Designing a minibinder against sulfiredoxin

A methionine, with leucines and several glutamates nearby, marks a largely helical site on sulfiredoxin from Alphaproteobacteria, the target of this 79-residue minibinder. None of these binders has been made or tested, and all structures and outcomes are computed predictions.

Target sequence: MRIIDVPIEKIYVPAAKKKTLDESKVEPLAEDILENGLLKPIYVRLGKDRYVLIEGLHRIEAMKMLGETYIEGNIVQARKG

Starting binder: SDEERHRQIALSYEYAAAGNIPGLEAIMREYQARHAAEEEVMRALGDDEHEARRRTKRTLQIFALIANLAAMLIRQLRQ

Backbone model:
Amino acid sequence: MRIIDVPIEKIYVPAAKKKTLDESKVEPLAEDILENGLLKPIYVRLGKDRYVLIEGLHRIEAMKMLGETYIEGNIVQARKG
Amino acid sequence: SDEERHRQIALSYEYAAAGNIPGLEAIMREYQARHAAEEEVMRALGDDEHEARRRTKRTLQIFALIANLAAMLIRQLRQ
Repeated sequence: MRIIDVPIEKIYVPAAKKKTLDESKVEPLAEDILENGLLKPIYVRLGKDRYVLIEGLHRIEAMKMLGETYIEGNIVQARKG
Repeated sequence: SDEERHRQIALSYEYAAAGNIPGLEAIMREYQARHAAEEEVMRALGDDEHEARRRTKRTLQIFALIANLAAMLIRQLRQ
């Protein structure tokens, strides 16, 4: 389990995940993060020259509303035998 | 210094109500630059700058939220 500060510009969001964005949830989440901090990291996997988003789309959008360019991310490695 | 912060936040609300996005961006730029310089002086003197950095970060987040909400409202009014 590796938690790092992930540059948001390096996070690729797959099209299927972009369709799950509920914009009405983003502003309240940004206000919560402003008050309490980011309580859960996003989940990403390593891709070629970028990170690929697994979970946390609304957290990313909320951090962007707060003007942040980095977000805490938990790197999930590919399953290996 | 708390009163300066509150004045700048209040000014941000006024600029947002007027749709003055460049003014909001200028507030953010100048606040960030001034407080970054002050925090570096604190660090160089061996003072504890961590609380000051957290307060600056939170204040910049407030400015960004205000600016993004204003931009969203302006976009909606043009539809």

At the start, the binder's third helix lies against the site. Its Q61, I62 and A64 cover the target's leucines, L34 and L66, while its L65, N68 and L69 meet target M65. Each trial mutates the reference, meaning the best design so far.

Q: Trial 1 makes K57H and L65Y. Is the prediction a gain, a loss or a wash?

A: A large gain, and this becomes the reference. Binder K57 only grazes target E68, whereas H57 hydrogen-bonds to it. Binder L65 offers a backbone hydrogen bond to target M65, whereas Y65 rests against target E27, A30, E31, L34, M65 and L66 and hydrogen-bonds to both glutamates. Binder R5 also gains a salt bridge to target E31 and packing against L34.

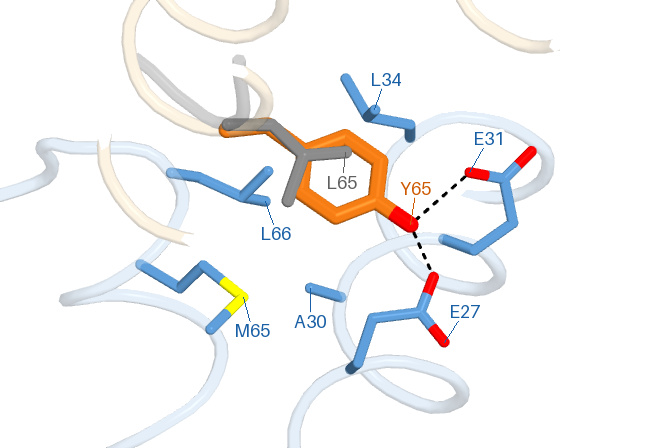
L65Y, with the old side chain gray, the new one orange, and target E27, A30, E31, L34, M65 and L66 blue. These views use one predicted model apiece and draw its polar contacts as dashes; the text follows the consensus of the predictions, so the two can differ.

Q: Trial 2 makes Y65L. Is it predicted to at least match the reference?

A: No, it falls far short. Leucine touches only target M65, and binder R5 loses its new contacts. Since H57 stays, the tyrosine matters in this background, plausibly because its ring and hydroxyl suit a patch that is partly greasy and partly acidic.

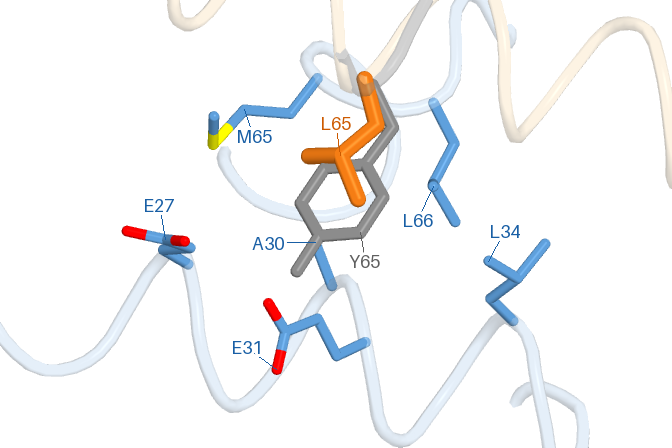
Y65L beside target E27, E31, L34 and M65.

Q: Is trial 3, H57I with Y65K, a stronger predicted binder than the reference?

A: No, far weaker, with no reliable placement on the target. Isoleucine cannot make histidine's hydrogen bond to target E68, and lysine lacks tyrosine's broad ring, so either could be responsible.

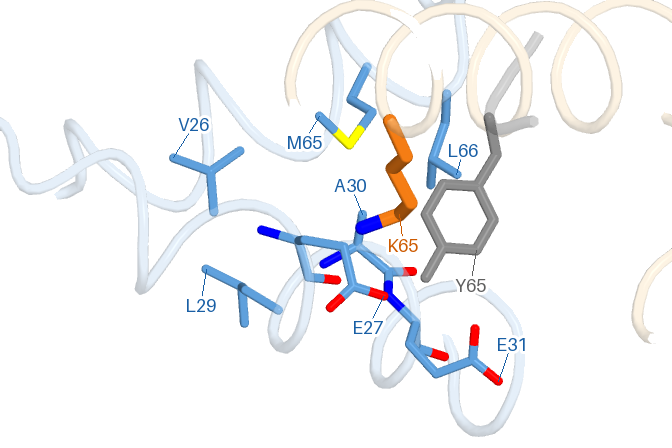
Y65K laid onto the earlier pose, near target E27, E31 and M65.

Q: Does Q61S, in trial 4, give better predicted affinity than the reference has?

A: No, poorer. Serine keeps the hydrogen bond to target E68 but loses glutamine's packing against target L34 and L66, suggesting that side-chain length matters here.

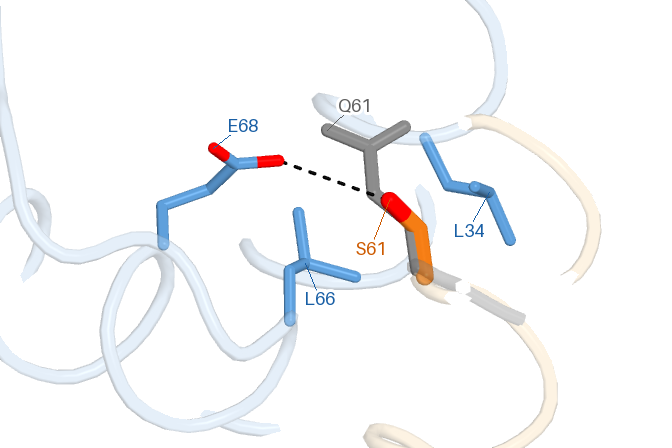
Q61S with target L34, L66 and E68.

Q: Would trial 5, N68D, be expected to bind more weakly or more strongly?

A: Far more weakly, and its pose is uncertain. Binder N68 lies against target M65 and hydrogen-bonds to its backbone. Aspartate is similar in size, so the likely trouble is losing the amide donor or adding negative charge near an acidic surface.

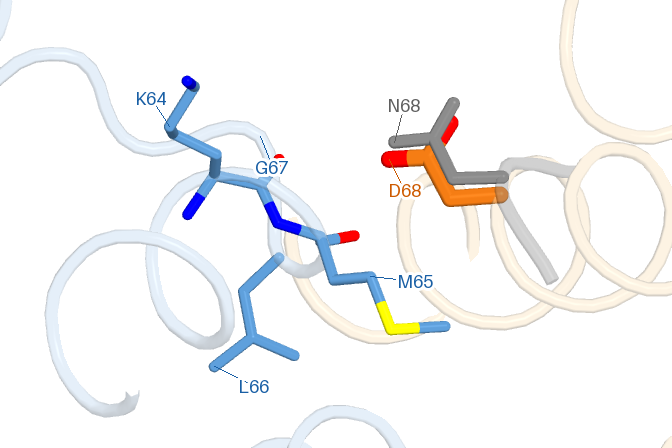
N68D beside target K64, M65, L66 and G67.

Q: Trial 6 pairs Y13I with Q61R. Predicted gain, loss or wash?

A: A large loss, without a dependable pose. Isoleucine lacks the hydroxyl of binder Y13, which hydrogen-bonds to target E27 from the first helix. Arginine may also fit poorly where binder Q61 meets the target's leucines, but the effects cannot be separated.

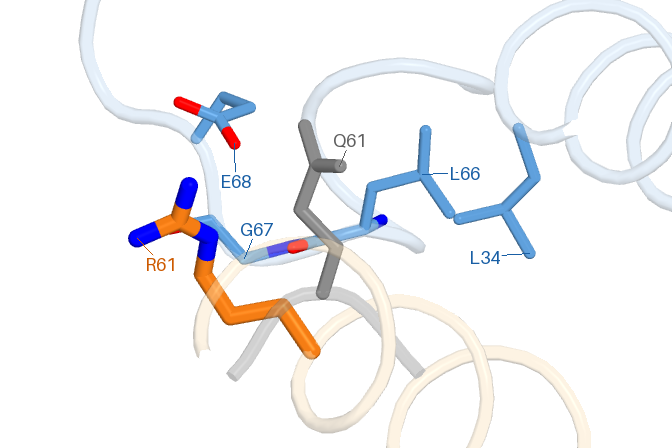
Q61R laid onto the earlier pose, near target L34, L66 and E68.

Q: Trial 7 combines Q61R and Y65L. Does its predicted binding reach the reference's level?

A: No, it falls far below, and no clear binding geometry emerges. Both replaced residues contact target L34 and L66. Y65L alone is already costly in this background, so the trial says little about arginine.

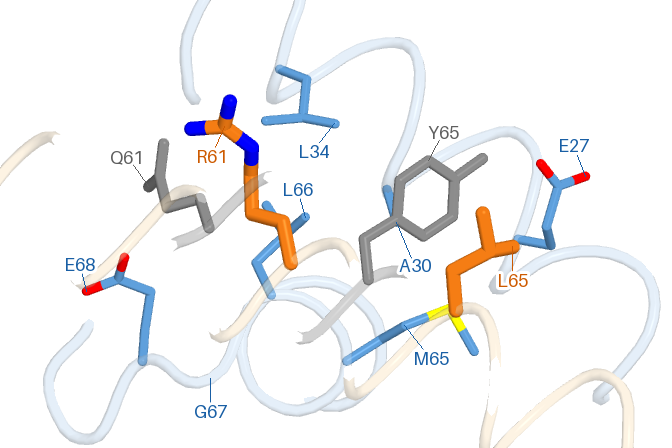
Y65L and Q61R laid onto the earlier pose, near target L34, M65, L66 and E68.

Q: Is trial 8, I62Y with N68E, modelled as a stronger binder?

A: No, far weaker, and it cannot be placed with confidence. Tyrosine may crowd the spot where binder I62 meets target L34, while glutamate cannot donate a side-chain hydrogen bond to the target's M65 backbone.

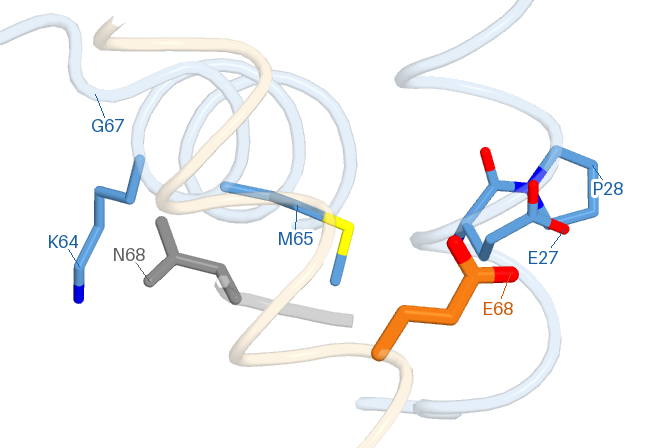
N68E laid onto the earlier pose, near target E27, K64 and M65.

Q: Do H6K and Y65L, in trial 9, improve predicted affinity?

A: No, it is much poorer. Binder H6, on the first helix, hydrogen-bonds to target E31, whereas lysine finds no lasting partner. Leucine touches target M65 and L66, but tyrosine's hydrogen bonds and the binder's R5 contacts vanish, as in trial 2.

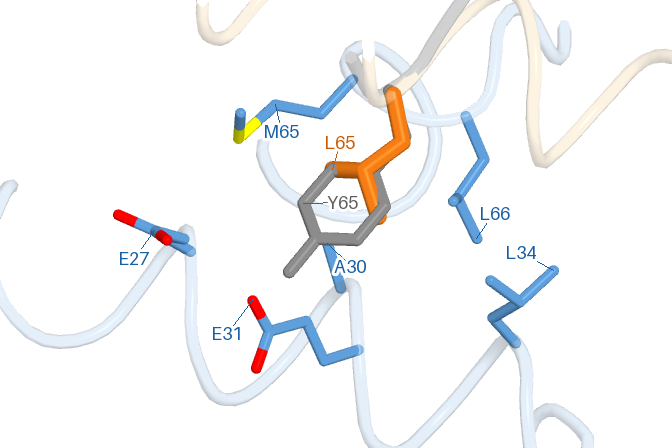
Y65L among target E27, E31, M65 and L66.

Q: Would trial 10, E49H with H50P, be expected to bind more weakly or more strongly?

A: More strongly, and both mutations join the reference. Neither loop position 49 nor position 50, at the start of the third helix, steadily touches the target before or after. Binder N68 gains a hydrogen bond to the target's K64 backbone, and binder Y65 leaves target A30. Proline might settle the start of the helix, but the contacts do not clearly explain the gain.

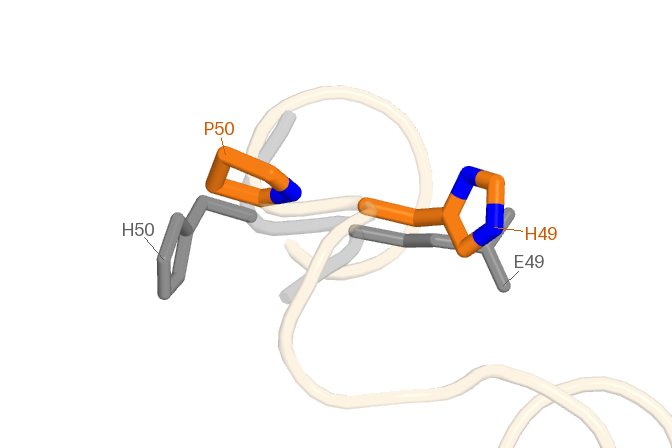
E49H and H50P, with no target residue close enough to draw.

Q: Trial 11 makes Y65N and N68F. Is that a computed gain, loss or wash?

A: A large loss, leaving the pose unresolved. Asparagine probably covers less of the target's L34, M65 and L66 than tyrosine does, and phenylalanine cannot reproduce binder N68's hydrogen bonds to the target backbone.

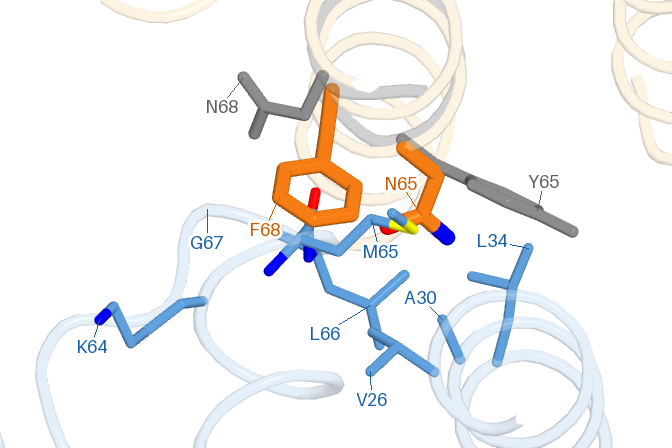
Y65N and N68F laid onto the earlier pose, near target L34, K64, M65 and L66.

Q: Trial 12 makes R58K and R75K. Is it predicted to be at least as good as the reference?

A: No, it falls short. On the third helix, K58 preserves arginine's packing against target L34 and the hydrogen bond to its backbone, but K75 loses the salt bridge to target E23. Lysine's shorter reach may be the cause, though binder Y13, Y65 and N68 also lose contacts.

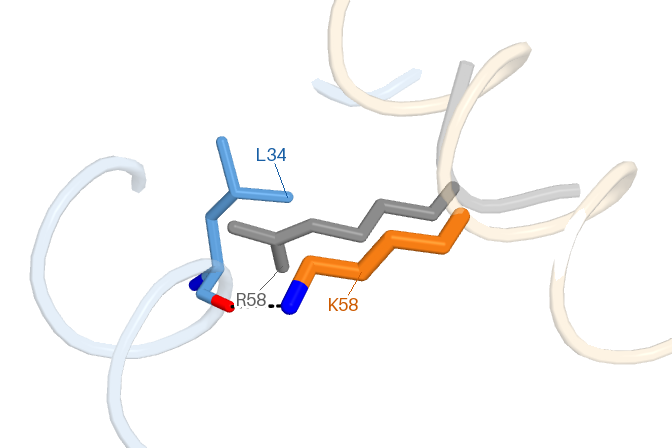
R58K beside target L34.

Q: Is trial 13, I62F with L69F, a stronger predicted binder?

A: No, weaker. Binder F69 adds target M65 to leucine's contact with target E27, but F62 only brushes target L34, where isoleucine sits snugly. Binder H6 and Y13 lose their hydrogen bonds, perhaps because the added bulk shifts the first helix.

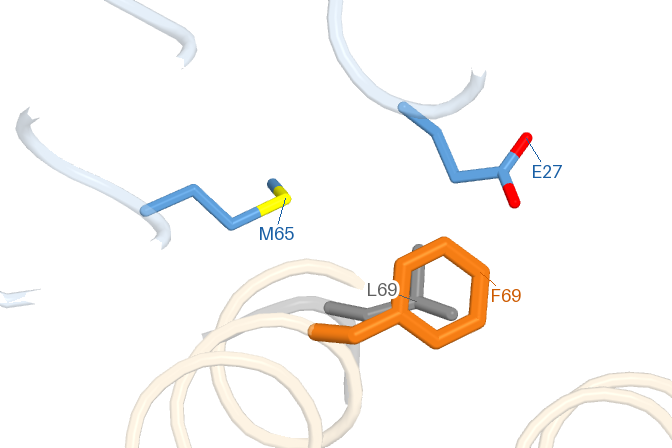
L69F with target E27 and M65.

Q: Do Y13I and A64R, in trial 14, give better computed affinity?

A: No, much poorer. Binder R64 reaches target G67 as well as alanine's partner, L66. However, I13 abandons target E27, and binder Y65 trades its packing and side-chain hydrogen bond there for a bond to the backbone. A looser hold on that glutamate may contribute, though neither mutation is tested alone.

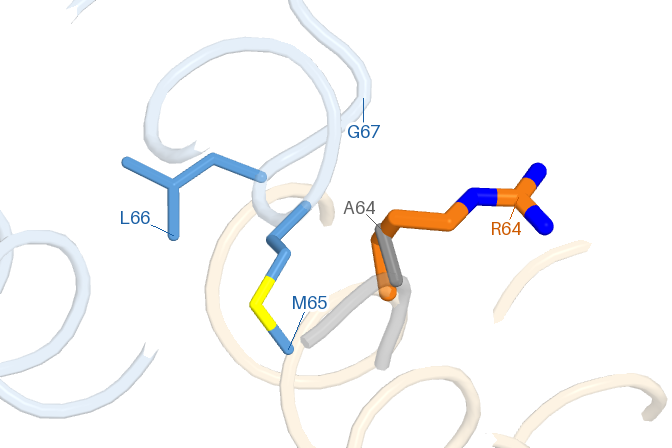
A64R beside target M65, L66 and G67.

Q: Would N68L, in trial 15, be expected to weaken binding or strengthen it?

A: Weaken it greatly, with no trustworthy pose. Leucine is uncharged and close to asparagine in size, but its side chain cannot hydrogen-bond to the backbone of target K64 or M65. Together with N68D, this points to a need for the amide.

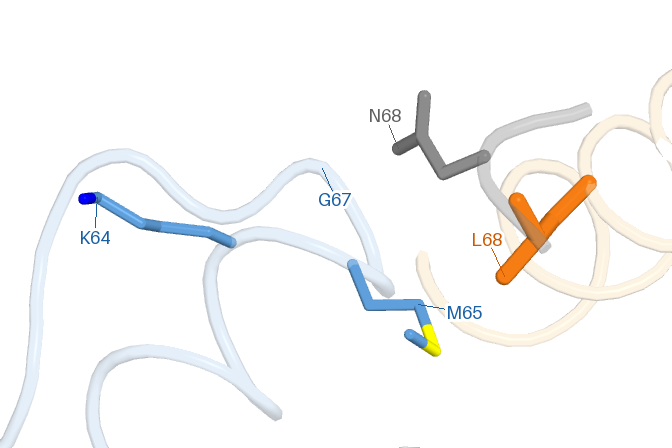
N68L near target K64, M65 and G67.

Q: Trial 16 pairs I62L with Q76H. Predicted gain, loss or wash?

A: A loss. Binder L62 scarcely reaches target L34, suggesting that isoleucine's branching fits better. Near the end of the third helix, H76 loses glutamine's hydrogen bond to target E23. Binder H6 and R58 lose hydrogen bonds too.

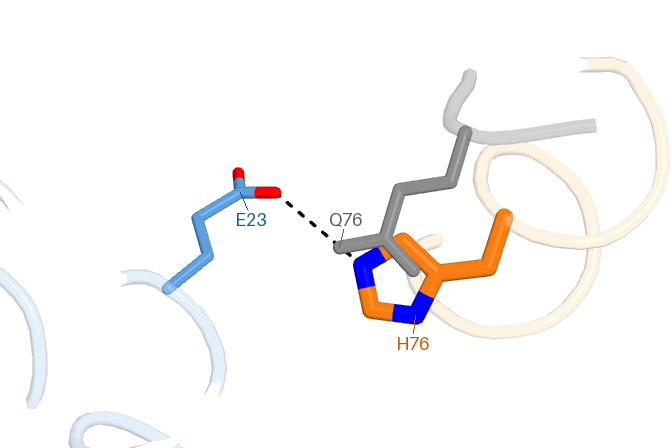
Q76H beside target E23.

Q: Trial 17 makes Y65L in the current reference. Is it predicted to at least match that design?

A: Yes, it surpasses it and becomes the reference. Leucine gives up the hydrogen bonds to target E27 and E31, but nestles against A30, E31, M65 and L66 and keeps the backbone bond to M65. Binder I9 now meets both glutamates, although binder H6 loses its hydrogen bond. Unlike in trials 2 and 9, binder R5 keeps its contacts. Only H49 and P50 distinguish this variant from trial 2's, so they may change how the helices seat.

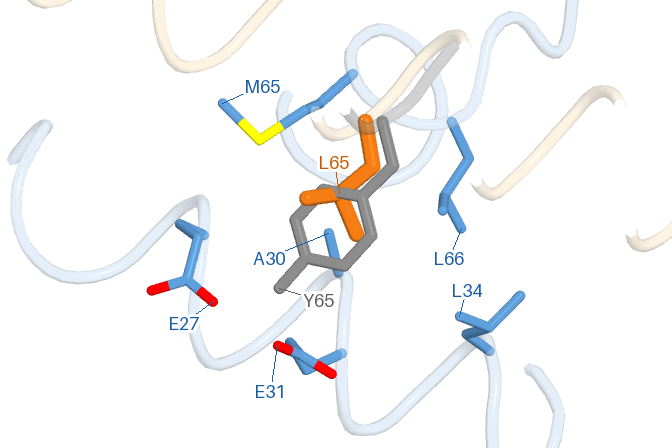
Y65L among target A30, E31, M65 and L66.

The best design is that of trial 17. It carries E49H, H50P and K57H, has its original L65 back, and is predicted to bind far better than the start, with a confidently modelled interface.

Final binder: SDEERHRQIALSYEYAAAGNIPGLEAIMREYQARHAAEEEVMRALGDDHPEARRRTHRTLQIFALIANLAAMLIRQLRQ

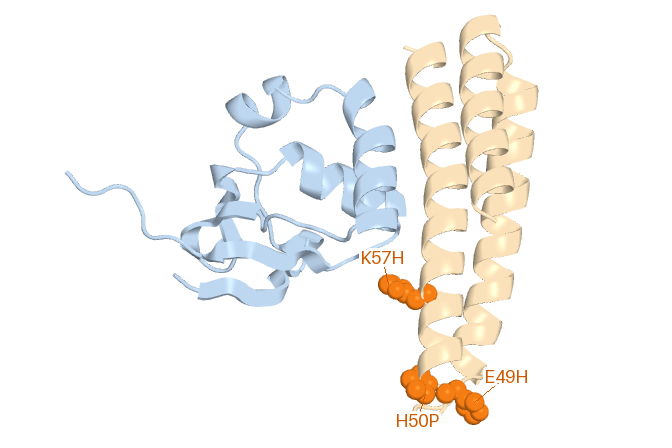
The final complex, with the target pale blue, the binder pale orange, and side chains that differ from the start as orange spheres.

The predictions favor a helix that covers target L34, M65 and L66 with closely fitting side chains. On the binder, that means an amide at N68 for the target backbone, Q61 for both packing and hydrogen bonding, and compact nonpolar residues at I62, A64 and L69. Position 65 depends on context, favoring tyrosine without H49 and P50 and leucine with them.

Around this center, the favored design meets the target's glutamates with donors and positive charge: binder R5 pairs with target E31 and E35, binder Y13 with target E27, binder H57 with target E68, and binder Q76 with target E23. The predictions argue most directly against acidic or nonpolar replacements for binder N68 and against shortening Q61. On the weaker evidence of paired mutations, they also disfavor aromatics at binder position 62, arginine at 61 or 64, and the loss of Y13.